Minibinder design against FtsZ

The target is the cell division protein FtsZ from Actinobacillus.

Target sequence: MFVPMQEPNNLIIRLIGIGESGGKLIQKMIKKPAENVFYIAIDHNEQRLSKVMAHHKLLVTSAEQQQKSIELLKGVDFLLIYVDIDNEEDFNIAQALIQTSNNTLVVIAAQYLQENAQIIARTKKLHTDHSCIVHFDLQKECEIYQLAEQEAKNHLEQRLIQFSHLPNIMSCPGLTNIDIQDVCSILWGADNAFFIIESASGKNRVELIINKFIEQAKFRYASQVDAVLIDMQSGLNLELDEINLILDGIHSISDEAGTIIFGTSISESDSETLTVMGIFACETSG

Starting binder: MFLIDWDDDYDAFAEIFRAILRAYGDADGEEAKEFFREALDAFFKLFREFLRRRRKRRRKRRRRR

Backbone model:
Amino acid sequence: MFVPMQEPNNLIIRLIGIGESGGKLIQKMIKKPAENVFYIAIDHNEQRLSKVMAHHKLLVTSAEQQQKSIELLKGVDFLLIYVDIDNEEDFNIAQALIQTSNNTLVVIAAQYLQENAQIIARTKKLHTDHSCIVHFDLQKECEIYQLAEQEAKNHLEQRLIQFSHLPNIMSCPGLTNIDIQDVCSILWGADNAFFIIESASGKNRVELIINKFIEQAKFRYASQVDAVLIDMQSGLNLELDEINLILDGIHSISDEAGTIIFGTSISESDSETLTVMGIFACETSG
Amino acid sequence: MFLIDWDDDYDAFAEIFRAILRAYGDADGEEAKEFFREALDAFFKLFREFLRRRRKRRRKRRRRR
Repeated sequence: MFVPMQEPNNLIIRLIGIGESGGKLIQKMIKKPAENVFYIAIDHNEQRLSKVMAHHKLLVTSAEQQQKSIELLKGVDFLLIYVDIDNEEDFNIAQALIQTSNNTLVVIAAQYLQENAQIIARTKKLHTDHSCIVHFDLQKECEIYQLAEQEAKNHLEQRLIQFSHLPNIMSCPGLTNIDIQDVCSILWGADNAFFIIESASGKNRVELIINKFIEQAKFRYASQVDAVLIDMQSGLNLELDEINLILDGIHSISDEAGTIIFGTSISESDSETLTVMGIFACETSG
Repeated sequence: MFLIDWDDDYDAFAEIFRAILRAYGDADGEEAKEFFREALDAFFKLFREFLRRRRKRRRKRRRRR
């Protein structure tokens, strides 16, 4: 039985949520799923997994079952993995998944309480030639947004869900102008990355967004930014001057000859809300 | 600091961008919408090259100072 040949605009995209935290996120994401994304929950605990609503669920309690999880990677163009890397079992599942993937862009939304020697070691072990780790650090969430722990957990969760819509920038209905090659040019071979998303409305929306990007850059960069992917999400009232001002602000963060790829995702809305999403690729070694 | 330089070429890009968005909003049917998606893609290819050339000129001016 043949699976149809993939065309450039018919990407095979999978999102995997690992363990308890990944399963909870999948449950929320699938209520408003990203376009063209197949959602998979993987866990070693059958009771937790049975409660998750996903397109596919895979219990991994043995090496044989782990091998089945690797088969989920066949023919995948873009793989998003959600994993709590404080949890050793969840980390081990993620590590096994990425060891055999060669032609897939792998992006790992790595969640953890705070940076420490164990987290640094685990992120290094998750790095391959085709994987990129996007950091979701709860301690930094508290610091950047000046939030108490519970509010920071809620805020981080919302950013994780927003990040799960990354595939939409390539295939969302409406006007889009970023493709898989643009995403790969930023993320393929990158060690680490950070995700920033900010929204504002009204006359000063660009200034408000840029100030928030600059502020976050101060807290999130562990090393020099090498490349940036920017998506400007707007209704029909986006102006080219606004694009230029955003790019000027991003260049102020990454002006040491970094690569900036930018695009827009335009809806037919008259909304005055501008949302800017940025993925900042960095090297881990300093 | 503003990095936007005034010139006729930039003003033309700005007007074309606005026109594409207006036409997309007014378009009826999926074929017309796809045409404006292709137009936007072509527009940004040209605009990215315009920005790249302007950035190179600004770097050369800064080095001379």

All structures and outcomes below are computed predictions, and none has been tested experimentally.

The first variant, L3→M + K33→R + F47→L + R48→K, ranks far worse than the starting binder. In that design, binder F47 rests on target L240 and F262, R48 hydrogen-bonds to the F262 backbone, K33 pairs with target E268, and L3 has no steady contact. The variant has no reliable pose, so the responsible substitution is unclear.

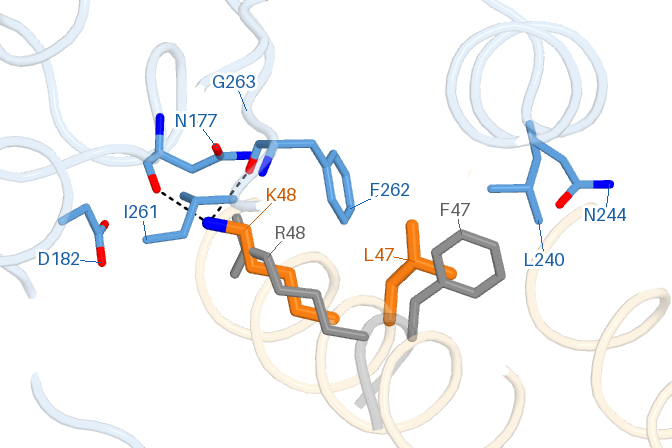
R48→K and F47→L near target L240 and F262, with old side chains in gray, new ones in orange and target residues in blue. The close-ups each come from a single predicted structure, whose polar contacts are dashed; the description keeps to bonds found in a majority of the models.

Y10→F is predicted to improve binding and becomes the current lead. In the binder's first helix, the tyrosine lies against target L240 and D241 and hydrogen-bonds to D241. Phenylalanine gives up that bonding but also covers target N244, while binder R58 gains a salt bridge to target D248. The hydroxyl appears dispensable.

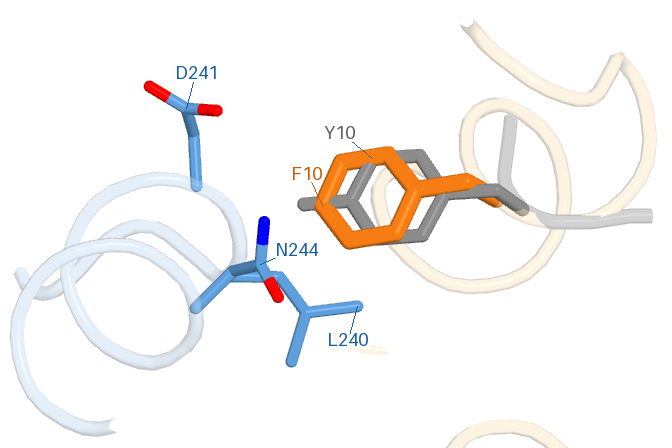
Y10→F beside target L240, D241 and N244.

F13→Y + F17→Y + E34→D + L51→K ranks worse. Binder Y17 keeps the phenylalanine's packing and adds a hydrogen bond to the target's L238 backbone, while positions 13 and 34 remain peripheral. K51 leaves target F262 for N244, L247 and D248, and binder R58 loses its bridge to D248. The new polar contacts may not repay the lost hydrophobic one.

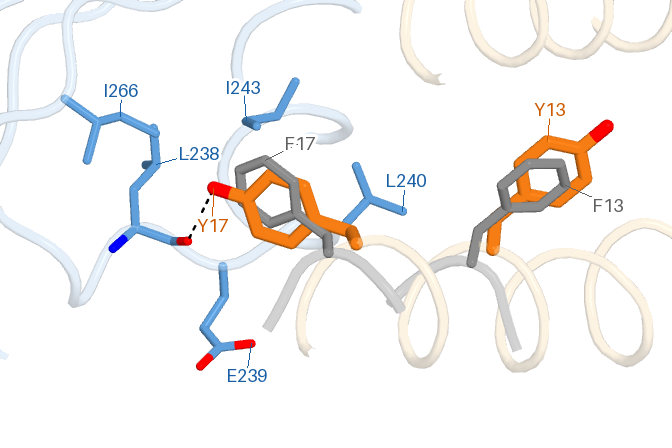
F17→Y and F13→Y near target L238, E239, L240 and I243.

R55→E leaves the ranking essentially unchanged and is not kept. The arginine, in the binder's second helix, leans on target H251, whereas glutamate finds no steady partner. Binder F17 also loses touch with target I243. Neither contact seems essential.

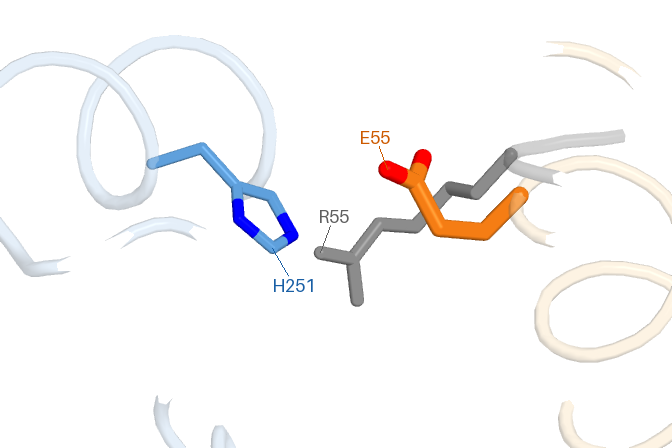
R55→E near target H251.

With F10→L + Y24→M + D41→T + F44→G, predicted binding is much weaker and the pose shifts. Glycine removes a ring that spans target N177, I243, F262 and T264. Binder L10 makes no steady contact, M24 lets go of target L175, and T41 only grazes the surface. The cavity at position 44 is a plausible cause, though it is not isolated.

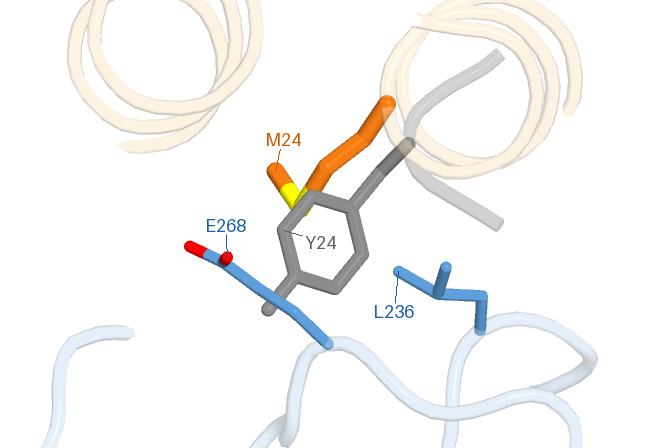
Y24→M near target L236 and E268, with the old binder laid onto the new pose.

F17→Y + Y24→F + E34→I + R48→Y underperforms in silico, again with a shifted pose. Binder Y48 trades the arginine's bond to the target's F262 backbone for one to T264. Y17 bonds to the target's L238 backbone, F24 moves from L175 toward I266, and I34 stays out of contact. Binder F44, F47 and L51 all come off target F262, which may outweigh the added hydrogen bonds.

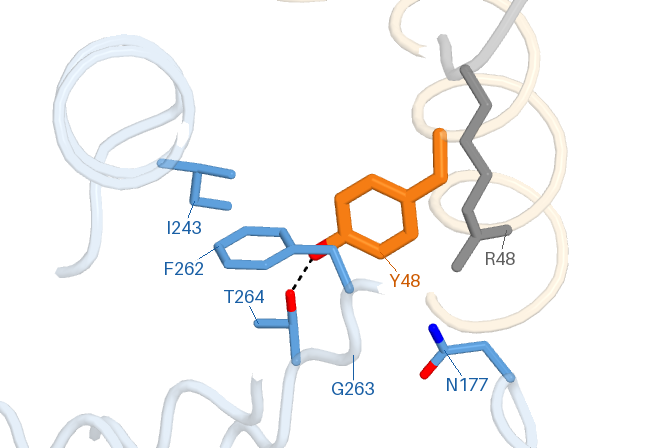
R48→Y beside target I243, F262, G263 and T264.

Y24→L ranks about level with the current lead, which stays in place. Leucine holds on to target L236 and E268 but misses L175, and binder R37 picks up a salt bridge to E268. An aromatic ring is apparently unnecessary here.

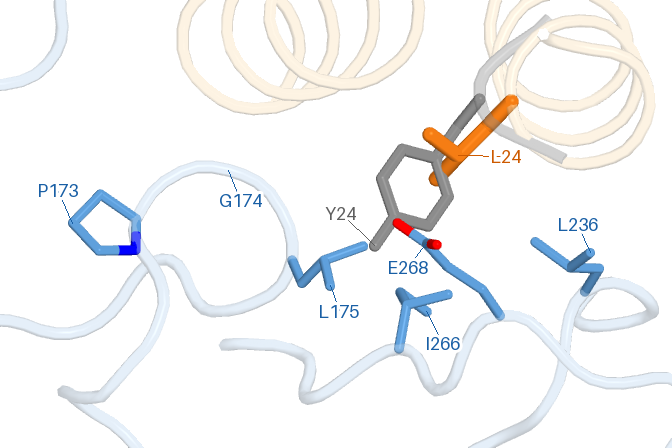
Y24→L near target L175, L236 and E268.

D41→R + R48→K + R52→K + R57→D outperforms the current lead in silico and replaces it. Binder K48 preserves the arginine's hold on target F262, R41 only brushes target G174 and T176, and positions 52 and 57 make no steady contact. Elsewhere, binder R55 gains hydrogen bonds to target H251 and the E256 backbone, and R62 pairs with E256, while the R58 bridge to target D248 disappears. Better anchoring of the binder's basic tail may explain the gain, but no single substitution can take the credit.

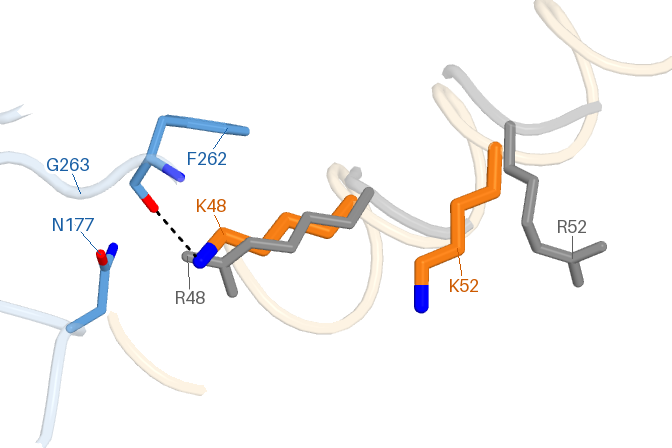
R48→K and R52→K, with target N177, F262 and G263.

L46→A makes no appreciable difference to predicted binding and is set aside. Neither side chain steadily touches the target, which fits that result. Binder R37 loses a hydrogen bond to the target's P173 backbone at no evident cost.

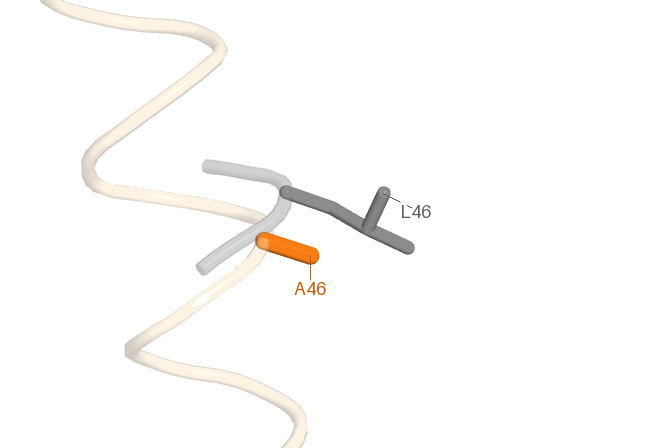
L46→A, with no target residue close enough to be drawn.

L21→A is predicted to impair binding severely. The binder's leucine sits against target I266, whereas alanine only just reaches L236. Shortening the side chain probably leaves a gap in this hydrophobic patch, and may also loosen the packing between the binder's helices.

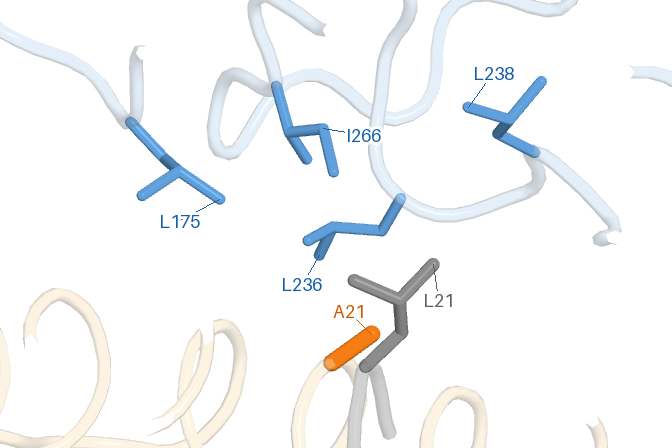
L21→A near target L175, L236, L238 and I266.

F10→N ranks about the same, so the current lead keeps its phenylalanine. Asparagine replaces the ring's packing on target L240, D241 and N244 with hydrogen bonds to the latter two. This partly polar site seems to accept either arrangement, although the contacts do not explain why tyrosine, which combines packing and bonding, does less well than phenylalanine.

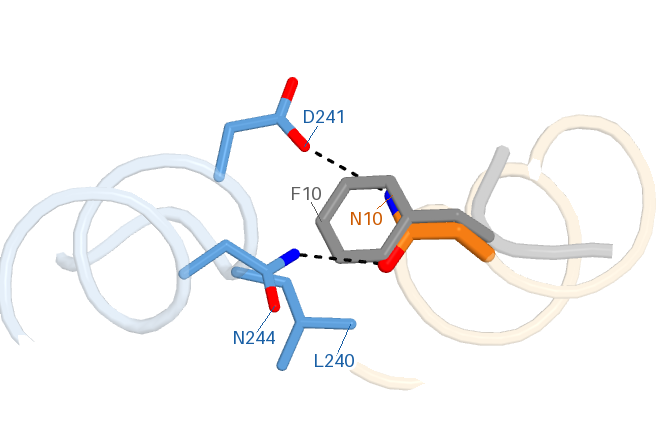
F10→N beside target L240, D241 and N244.

For F10→N + Y24→R + F44→H + R54→H, the ranking is far worse, and the binder cannot be placed with confidence. N10 is tolerated alone, so suspicion falls on the other substitutions or the combination. They put a charge near target L175 and L236, set a more polar ring where binder F44 meets target I243 and F262, and remove the arginine that bonds to target N244.

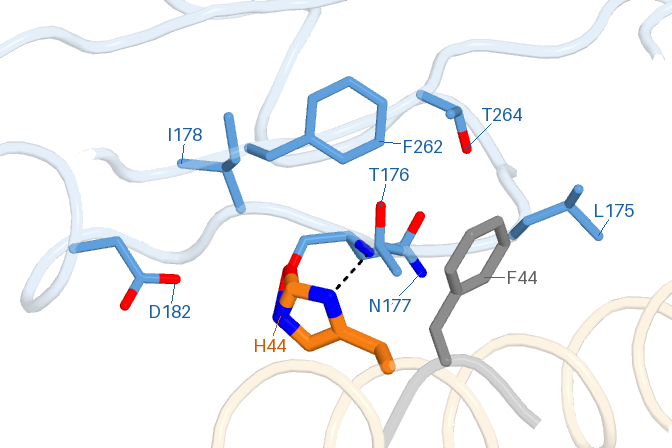
F44→H near target N177, F262 and T264.

F17→L + F44→M + F47→R + L51→R underperforms by a wide margin, with no dependable pose. In the current lead, binder F17 covers target L238, E239, L240 and I266, and the other three residues surround target F262. Removing the rings and adding charges probably disrupts this hydrophobic cluster, but the individual effects cannot be separated.

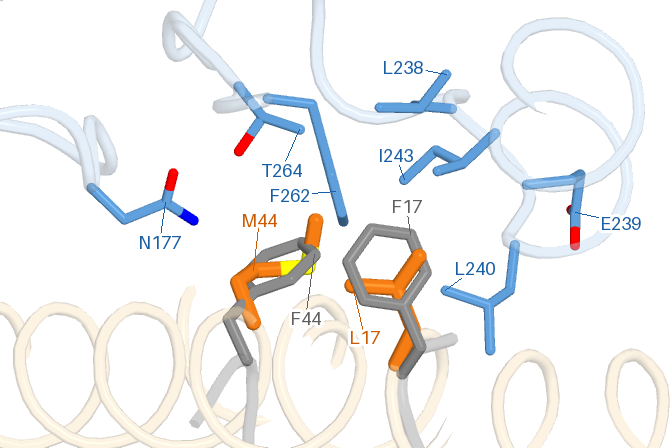
F44→M and F17→L near target L238, L240, I243 and F262, with the variant laid onto the earlier design's pose.

Predicted binding is much weaker for K33→T + L40→I + L51→F + R59→Q. Binder T33 forfeits the salt bridge to target E268, I40 stays on target L175, and Q59 remains marginal. The larger F51 reaches target L247 and I260 as well as F262, but binder F44 loses F262 and Y24 loses L175. Crowding around F262 or the missing charge pair could be responsible.

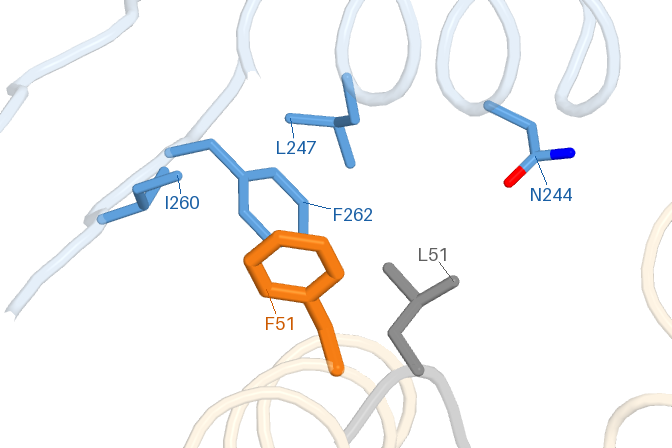
L51→F beside target L247, I260 and F262.

L21→M performs on a par with the current lead in silico and is not carried forward. Methionine keeps the contact with target I266 and extends to L236, while binder F17 slips off I266 and Y24 off target L175. Taken with the alanine result, this suggests that position 21 needs hydrophobic bulk but allows some freedom of shape.

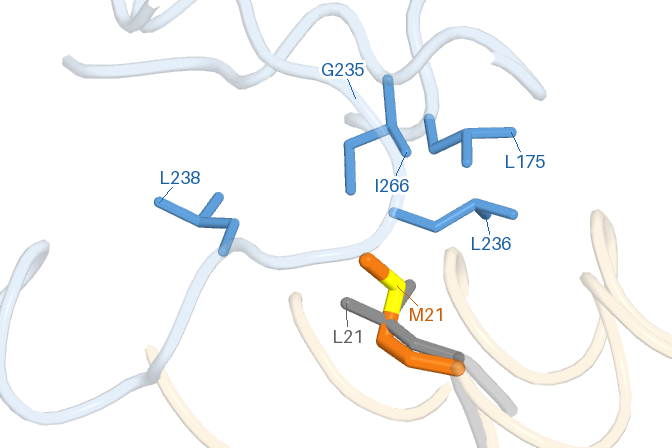
L21→M beside target L236 and I266.

F10→Y + R18→M + K48→T + R55→N ranks worse. Binder Y10 restores hydrogen bonding to target D241, but the other new residues have no steady contacts. Gone are R18's salt bridge to target E239, K48's hold on target F262, and R55's bonds to target H251 and E256. These losses may add to the cost of tyrosine, which already ranks below phenylalanine on its own.

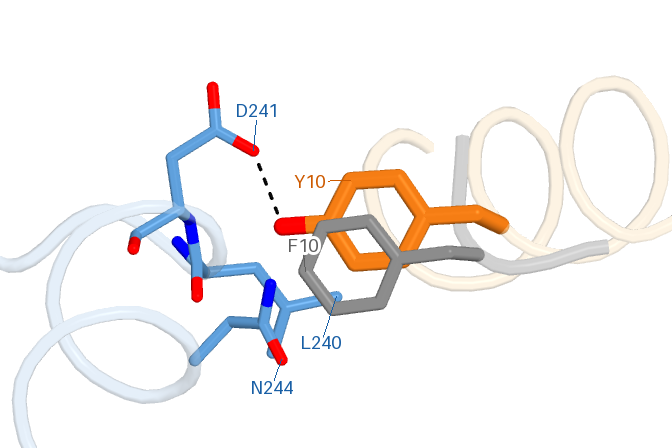
F10→Y beside target L240, D241 and N244.

F10→K + R37→W + F47→L + R54→N is predicted to impair binding greatly and yields no trustworthy pose. It removes the binder rings at positions 10 and 47 from target L240, along with R54's bond to target N244. Tryptophan is also unlikely to reproduce R37's bonds to the backbone of target P173 and G174. F47→L recurs from another variant that loses its pose, which makes it a suspect without proving it the cause.

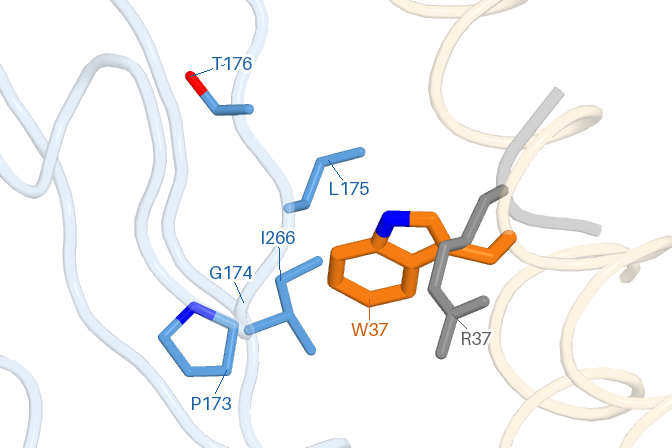
R37→W near target P173, G174 and L175.

The best design overall carries Y10→F + D41→R + R48→K + R52→K + R57→D. It ranks better than the starting binder, and its interface is predicted with confidence.

Final binder: MFLIDWDDDFDAFAEIFRAILRAYGDADGEEAKEFFREALRAFFKLFKEFLKRRRKDRRKRRRRR

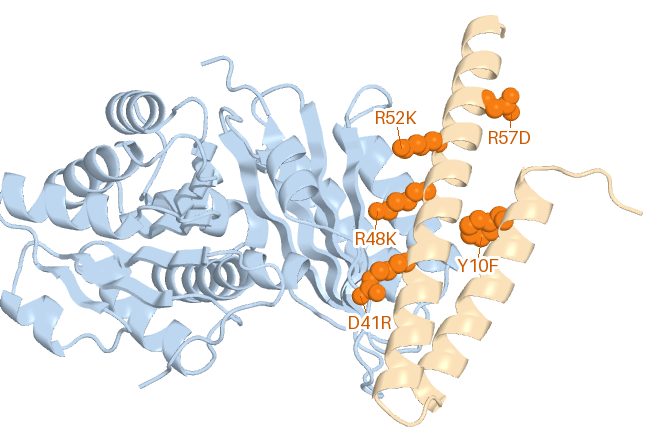
The final complex, with the target in pale blue, the binder in pale orange and side chains that differ from the start as orange spheres.

The predictions favor a binder that covers the target's hydrophobic surface at L238, L240, I243, F262 and I266. The clearest requirement is a sizeable nonpolar side chain at binder position 21, leucine or methionine rather than alanine. Binder F17, F44, F47 and L51 are also best retained: every variant that changes one ranks worse, though always alongside other substitutions. Binder A14 and F43 complete the cover of target L240, and L40 sits on target L175.

There is more latitude at binder position 10, where phenylalanine is preferred to tyrosine and asparagine does about as well as phenylalanine. Position 24 accepts leucine, and position 46 accepts alanine.

Around the rim, the predictions favor long basic side chains. Binder R18, K33 and R62 pair with target E239, E268 and E256, while R37 and K48 bond to the target backbone at P173, G174 and F262. Their individual value is uncertain, and binder R55 tolerates charge reversal in an earlier lead. The changes to avoid are those that hollow out the hydrophobic cluster, put charge into it, or pull the second helix off target F262, even when they bring new hydrogen bonds.